Changing a minibinder against an Ig-like domain-containing protein from Nonomuraea

Target sequence: MHMAWIIVVAAAAAPQTPAPHAPAALACHAATPAGDPLTFSPSVGLTPRRVTARGHLELTGCVSPDGTATALSSGWVAVKATALASCTSTRQVRGSAVITWFGLDGRPVGTSKLRVRADGLAVQRPADSLLTGSVTAGPLAGERVSGGVTPATPLLVCATQGMTGLPGSGRVTFG

Starting binder sequence: MDIKSLEDLKAYGRDEFAKLRDEEPGDREELRAAFLSFMDIVFDIFDDDDDDADDEIYAKFGDEFSALFNDVLAALN

Predicted starting complex, target first:
């Protein structure tokens, strides 16, 4: 114990944040669209149960910090996933998504397919990990995806009435 | 709708976009909404399982439809 402690202290002499030279391939703002919400069936409530999430996310303000995906300015996501979900936890997320990408001129420039997988024990609200997984085809193929949408629905409303729709916003990163 | 393959779906989509071009050259937003709705139909019909084997076909299909959309949009201007 004491010898290992001394070595650990010396190794921790210069703890650093991750190096900035590992930037993401793409980072976007994400939101559920007002007229086409993401929904759960059955509704999410206090007791964990398997639900299906279906609907859309809008990706906007996309930037490519590593410069590899500068043509991708916005996207429209169709997602279908299942999860073991409650108002306070989401586990065993699996599904797929398709992203239609648009350039700055608003023209479509390609389509990506995503494999959605999140199987952690981390406390997450429904949809916090909706786009967690990997891009399997199209632009950004091979990149890991993380992020989702933070629900705007208050916990008390979810707990007492359930949650069938998901208004909210967040961030999604690729790579 | 009798769609059994990706090729059937492409033929259906070409017909729908040709109608928009020929009968009523809708505005850009209507064309975009039709395109995205069609991609939703593709996703709903062919996403019956999580099999990755078809993922390249989905991406290629999206590329072909993006090109078709851009051709129709150019004809509107």
């Amino acid at each position: 114990m004491h010898m290992a402690w001394i070595i650990v202290v010396a190794a921790a002499a210069a703890p650093q944040t991750p190096a900035p030279h590992a930037p993401a391939a793409l980072a976007c703002h994400a939101a559920t669209p007002a007229g086409d919400p993401l929904t759960f069936s059955p509704s999410v409530g206090l007791t964990p149960r398997r639900v299906t999430a279906r609907g859309h996310l809008e990706l906007t303000g996309c930037v490519s910090p590593d410069g590899t995906a500068t043509a991708l300015s916005s996207g429209w996501v169709a997602v279908k996933a299942t999860a073991l979900a409650s108002c306070t936890s989401t586990r065993q997320v699996r599904g797929s998504a398709v992203i239609t990408w648009f350039g700055l001129d608003g023209r479509p420039v390609g389509t990506s397919k995503l494999r959605v997988r999140a199987d952690g024990l981390a406390v997450q609200r429904p949809a916090d990990s909706l786009l967690t997984g990997s891009v399997t085809a199209g632009p950004l193929a091979g990149e890991r995806v993380s992020g989702g949408v933070t629900p705007a629905t208050p916990l008390l409303v979810c707990a007492t009435q359930g949650m069938t729709g998901l208004p909210g916003s967040g961030r999604v990163t690729f790579g | 709708m009798d769609i059994k393959s990706l090729e059937d779906l492409k033929a259906y989509g070409r017909d729908e976009f040709a109608k928009l071009r020929d009968e009523e050259p809708g505005d850009r937003e209507e064309l975009r909404a039709a395109f995205l709705s069609f991609m939703d139909i593709v996703f709903d019909i062919f996403d019956d399982d999580d099999d990755d084997a078809d993922d390249e076909i989905y991406a290629k299909f999206g590329d072909e439809f993006s090109a078709l959309f851009n051709d129709v949009l150019a004809a509107l201007n």

Every structure and binding outcome here comes from computation, not from experiment.

1. Problem: Explain what A59V does to the binding of the starting design. Solution: It greatly enhances predicted binding. In the binder's third helix, A59 only grazes target T111, A137 and G138, whereas valine packs against A137 and G138. The larger nonpolar side chain probably fills spare room, outweighing a lost salt bridge between binder D50 and target R94. This becomes the working design.

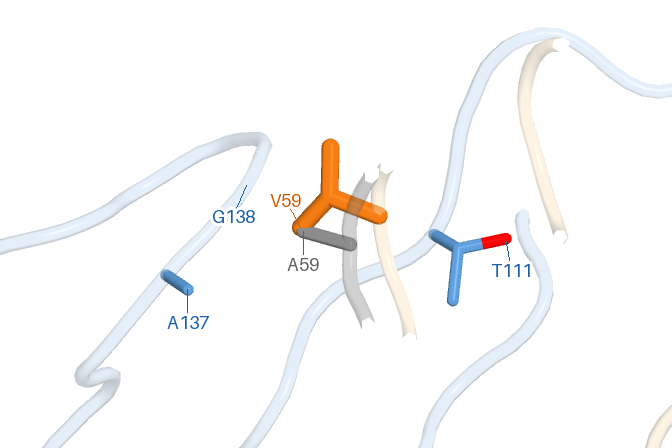
A59V beside target T111, A137 and G138, with the old side chain gray, the new one orange and target residues blue. Each close-up shows one of several predicted models, with close polar atoms joined by dashes; some don't hold up in repeat predictions, and the text doesn't count them.

2. Problem: How would R28N+F43M change the binder's engagement with the target? Solution: It weakens modelled engagement. In the second helix, binder R28 hydrogen-bonds to the backbone of target D105, while asparagine finds no lasting partner. Binder F43 lies across target strand residues A78, V79, K80, S96, A97 and V98; methionine keeps only A78, V79 and V98. Either loss could be responsible, and neither change is kept.

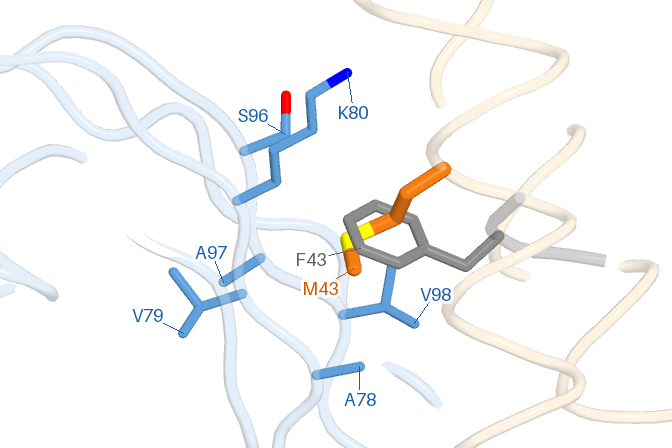
F43M with target A78, V79, K80, S96, A97 and V98.

3. Problem: Suppose someone swapped in V42A+F65L. Would that be an upgrade for binding? Solution: Yes, a predicted upgrade. Neither position holds a steady target contact before or after. In the binder's loop, however, D47 gains a salt bridge to target K113, and D49 settles against target G95. Smaller side chains may let the second and third helices sit differently, though neither change can be credited alone. Both join the working design.

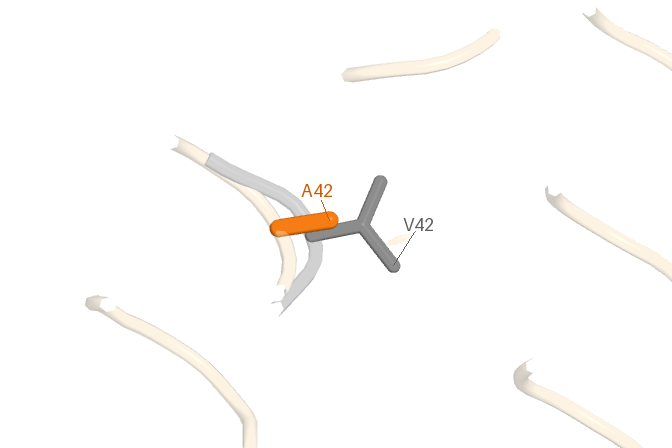
V42A, with no target residue close enough to draw.

4. Problem: Does the S66N variant weaken or strengthen the binder's association with the target? Solution: It is predicted to weaken it. Serine and asparagine at this third-helix position both rest against target loop residue P108, so the contacts do not explain the decline. S66 stays.

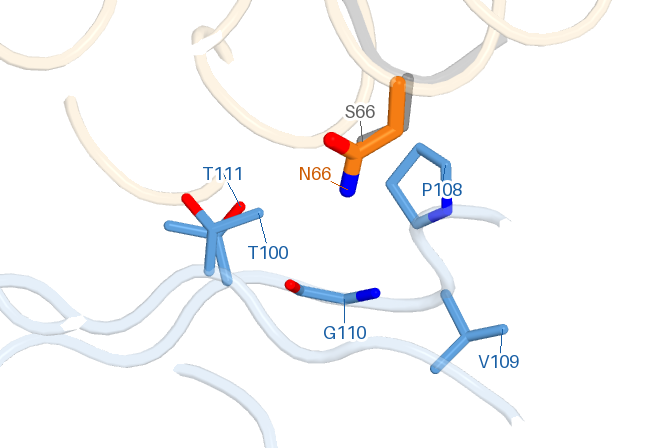
S66N near target T100, P108, V109, G110 and T111.

5. Problem: What is your verdict on F43L+V59I+N70Q: a help, a hindrance, or neither? Solution: A major hindrance to predicted binding. Leucine lacks the phenylalanine's contacts with target K80 and A97. Isoleucine packs against target T111, S112 and A137 but leaves G138. Glutamine leans on target R107 and P108, giving up the asparagine's hydrogen bond to R107. The whole binder also shifts, making blame hard to assign. All three are dropped.

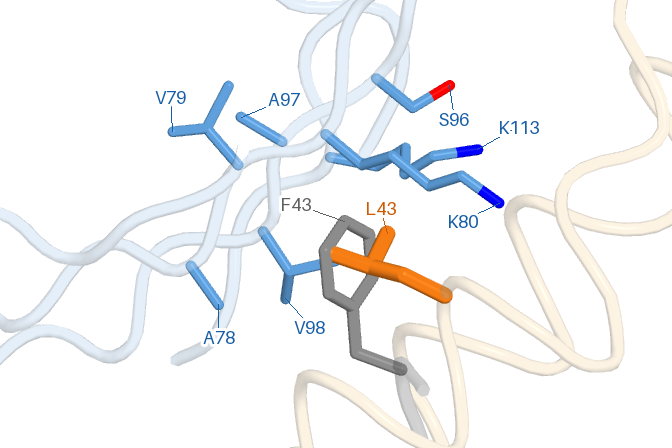
F43L with target A78, V79, K80, S96, A97, V98 and K113.

6. Problem: Explain what L36K+D63K does to binding. Solution: It impairs computed binding. Binder L36, in the second helix, packs against target W76, T100 and F102; lysine loses T100 and brings a charge to a largely aromatic patch, plausibly a poor match. Lysine at binder position 63 also loses the aspartate's faint contact with target G110 and T111. The effects cannot be separated, and the pair is discarded.

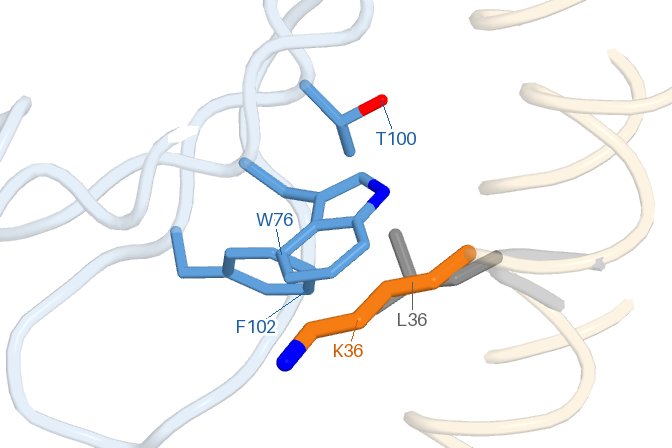
L36K against target W76, T100 and F102.

7. Problem: How would D52E change engagement with the target? Solution: Predicted engagement is essentially unchanged. In the third helix, binder D52 forms a salt bridge with target R115, which the longer glutamate only brushes. Binder D55 takes over that pairing, perhaps compensating, while binder N70 loses its hydrogen bond to target R107. The working design stands.

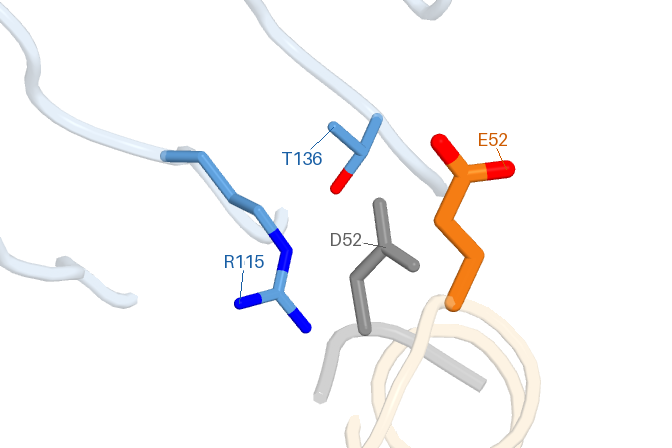
D52E near target R115 and T136.

8. Problem: Suppose someone swapped in L36A+F43H. Would that be an upgrade? Solution: No, a large predicted downgrade. Alanine retains target W76 but cannot reach T100 or F102. Histidine adds hydrogen bonds to target S96 but loses the packing on A78. The new polar bonds seem unable to repay the hydrophobic contact lost across the two sites. Neither change is retained.

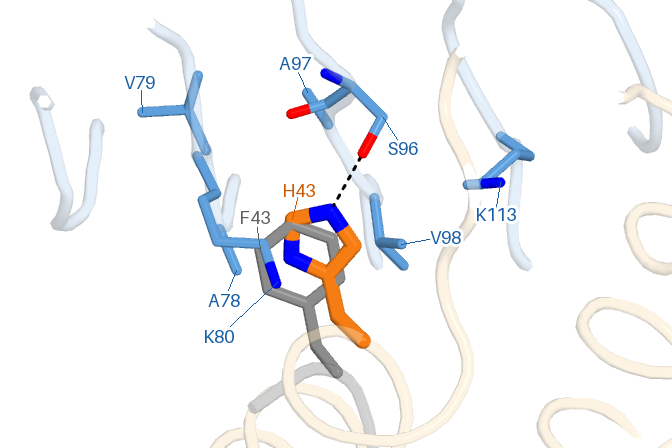
F43H with target A78, V79, K80, S96, A97, V98 and K113.

9. Problem: Does S66T weaken or strengthen the association? Solution: It does neither in the prediction. Threonine packs against target P108 just as serine does, so another small hydroxyl side chain appears acceptable. Some contacts elsewhere lapse, including binder Y58 with target K113, at no clear cost. Serine remains.

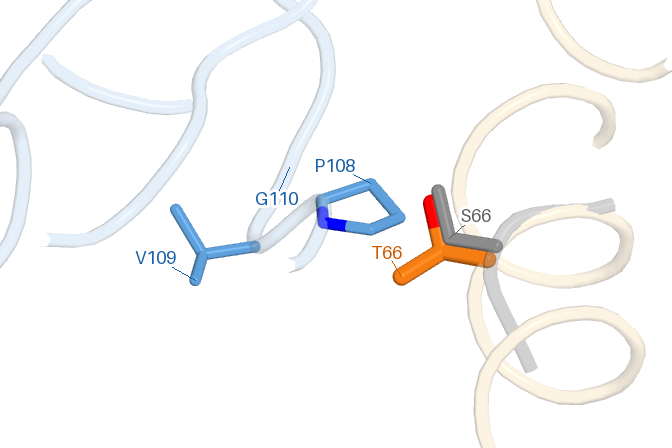
S66T beside target P108, V109 and G110.

10. Problem: Is M39H+F43H+D49T a help, a hindrance, or neither? Solution: A predicted hindrance. Binder M39, in the second helix, skims target T100 and T111, whereas histidine packs on T111. Threonine in the binder's loop keeps target G95 and adds K80. H43 hydrogen-bonds to target S96 and, through backbone, K80, but again loses A78. Replacing phenylalanine is a plausible cause, though not an isolated one. The set is rejected.

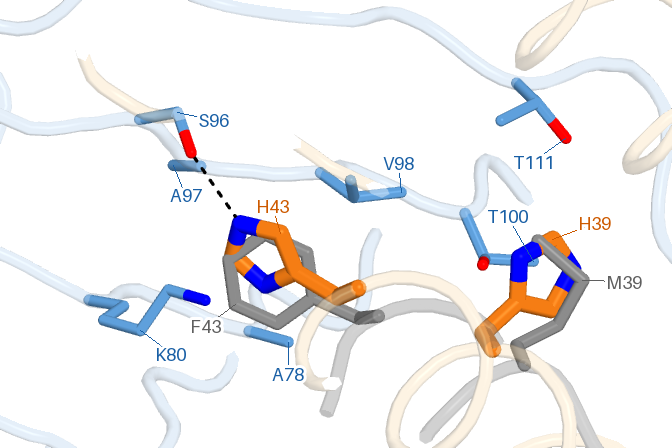
F43H and M39H with target A78, K80, S96, A97, V98, T100 and T111.

11. Problem: Explain what V59D does to binding. Solution: It severely impairs predicted binding. Aspartate still touches target A137 and exchanges packing on G138 for a hydrogen bond to its backbone. Meanwhile, binder D47 loses its salt bridge to target K113. Partly burying a charge where valine fits probably costs more than the hydrogen bond returns. V59 stays.

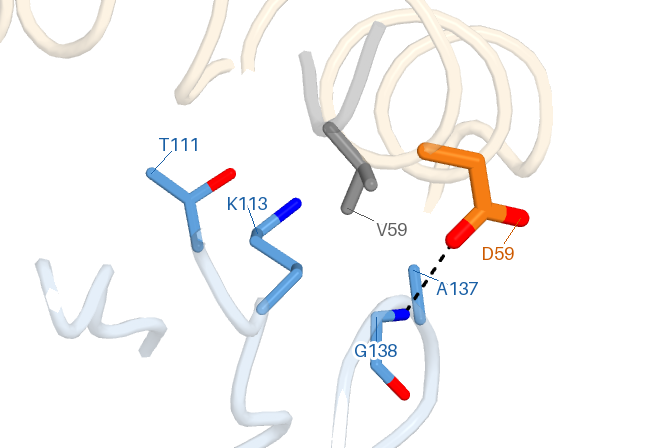
V59D among target T111, K113, A137 and G138.

12. Problem: How would D52E+L68I+A74D change engagement? Solution: It strengthens modelled engagement. Glutamate here preserves the salt bridge to target R115, and binder position 68 has no steady target contact either way. Near the end of the third helix, aspartate replaces a noncontacting alanine and pairs with target R107, to which binder N70 gains a backbone hydrogen bond. Since D52E alone makes little difference, the new charge pair is an appealing but unproven explanation. All three enter the working design.

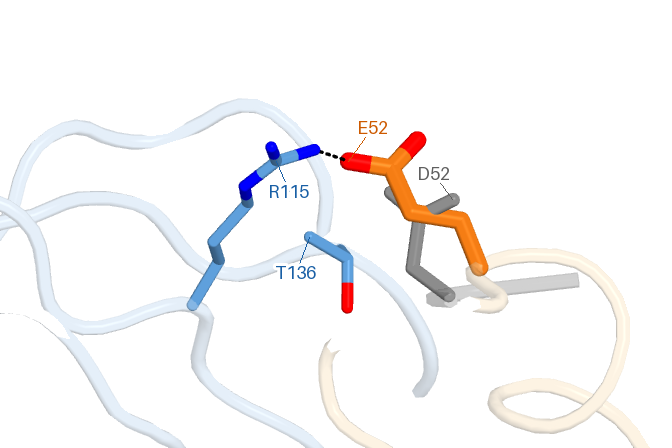
D52E shown with target R115 and T136.

13. Problem: Suppose someone swapped in M39K+D63N+F69Y. Would that be an upgrade? Solution: No, more of a wash in the prediction. Lysine hydrogen-bonds to target T100 and T111, which methionine only skims, but binder L36 loses target F102, possibly offsetting the gain. Position 63 still barely reaches target G110 and T111, and tyrosine packs on target P108 as phenylalanine does. None is carried forward.

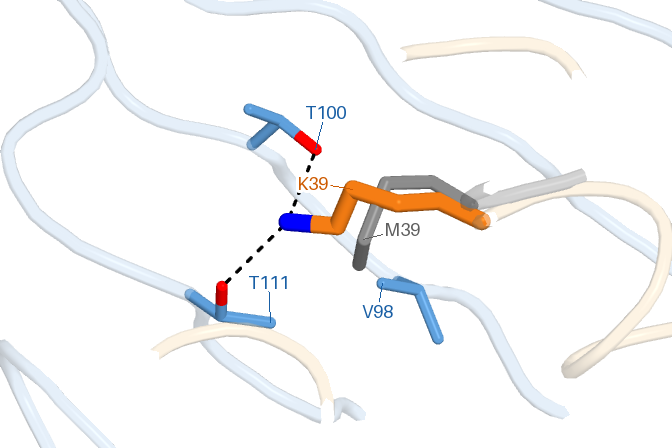
M39K near target V98, T100 and T111.

14. Problem: Does S66N weaken or strengthen the association of the current working design? Solution: It again weakens predicted association. Asparagine keeps target P108 and now hydrogen-bonds to target T111, with further contacts appearing elsewhere. These gains leave the decline unexplained, though this spot may prefer the more compact serine or threonine. S66 is retained.

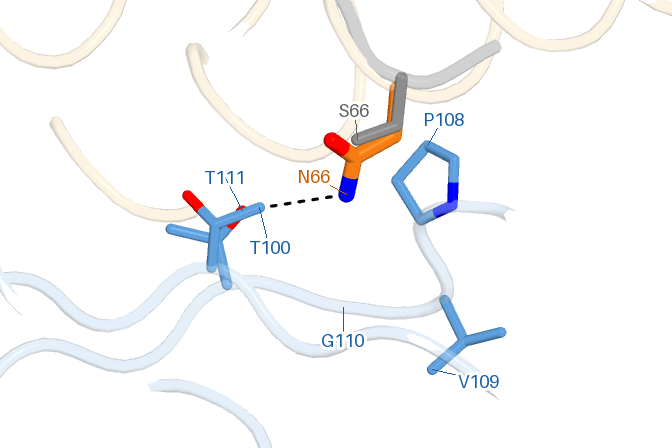
S66N with target T100, P108, V109, G110 and T111.

15. Problem: What is your verdict on F69Y: a help, a hindrance, or neither? Solution: Neither, really, for predicted binding. Both aromatic rings pack from the third helix onto target P108, and the added hydroxyl finds no target partner. New bonds from binder D48 and D49 to target R115 bring no clear benefit. F69 stays.

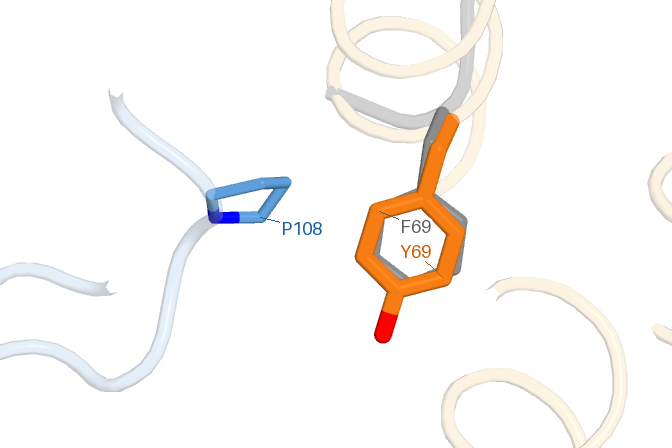
F69Y against target P108.

16. Problem: Explain what D15E does to binding. Solution: It leaves predicted binding about the same. Neither acid makes steady target contact from this position in the binder's first helix, so the extra length probably has nothing to act on. The change is not kept.

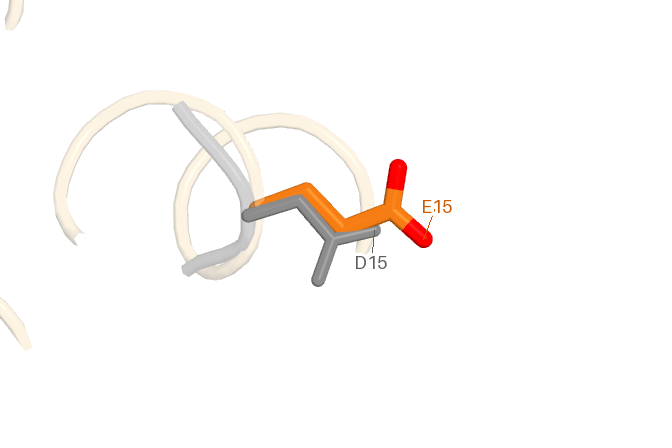
D15E, with no target residue near enough to show.

The best design overall is design 12, carrying V42A+D52E+A59V+F65L+L68I+A74D. It has a confidently modelled interface and is predicted to bind far better than the start.

Final binder sequence: MDIKSLEDLKAYGRDEFAKLRDEEPGDREELRAAFLSFMDIAFDIFDDDDDEADDEIYVKFGDELSAIFNDVLDALN

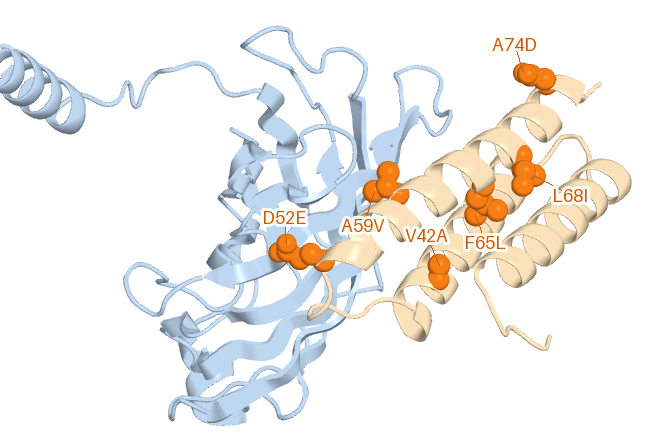
The final complex, with the target pale blue, the binder pale orange and side chains that differ from the start as orange spheres.

The predictions favor a hydrophobic center on the binder's second and third helices: F43 across the target strands around A78 and V98, L36 against target W76, T100 and F102, and V59 against target A137 and G138. Valine's advantage over alanine and aspartate is the clearest result. Every design replacing F43 or L36 fares worse, but always with other changes present. Beside target P108, binder position 66 accepts serine or threonine, and position 69 phenylalanine or tyrosine.

Around this center, the favored design pairs acids with the target's positive charges: binder D44 with target R54, D47 and D55 with K113, E52 with R115, and D74 with R107. The predictions argue against aspartate at binder position 59, asparagine at 66 and, less firmly, trading hydrophobic packing at 36 or 43 for small or polar side chains, even when new hydrogen bonds appear.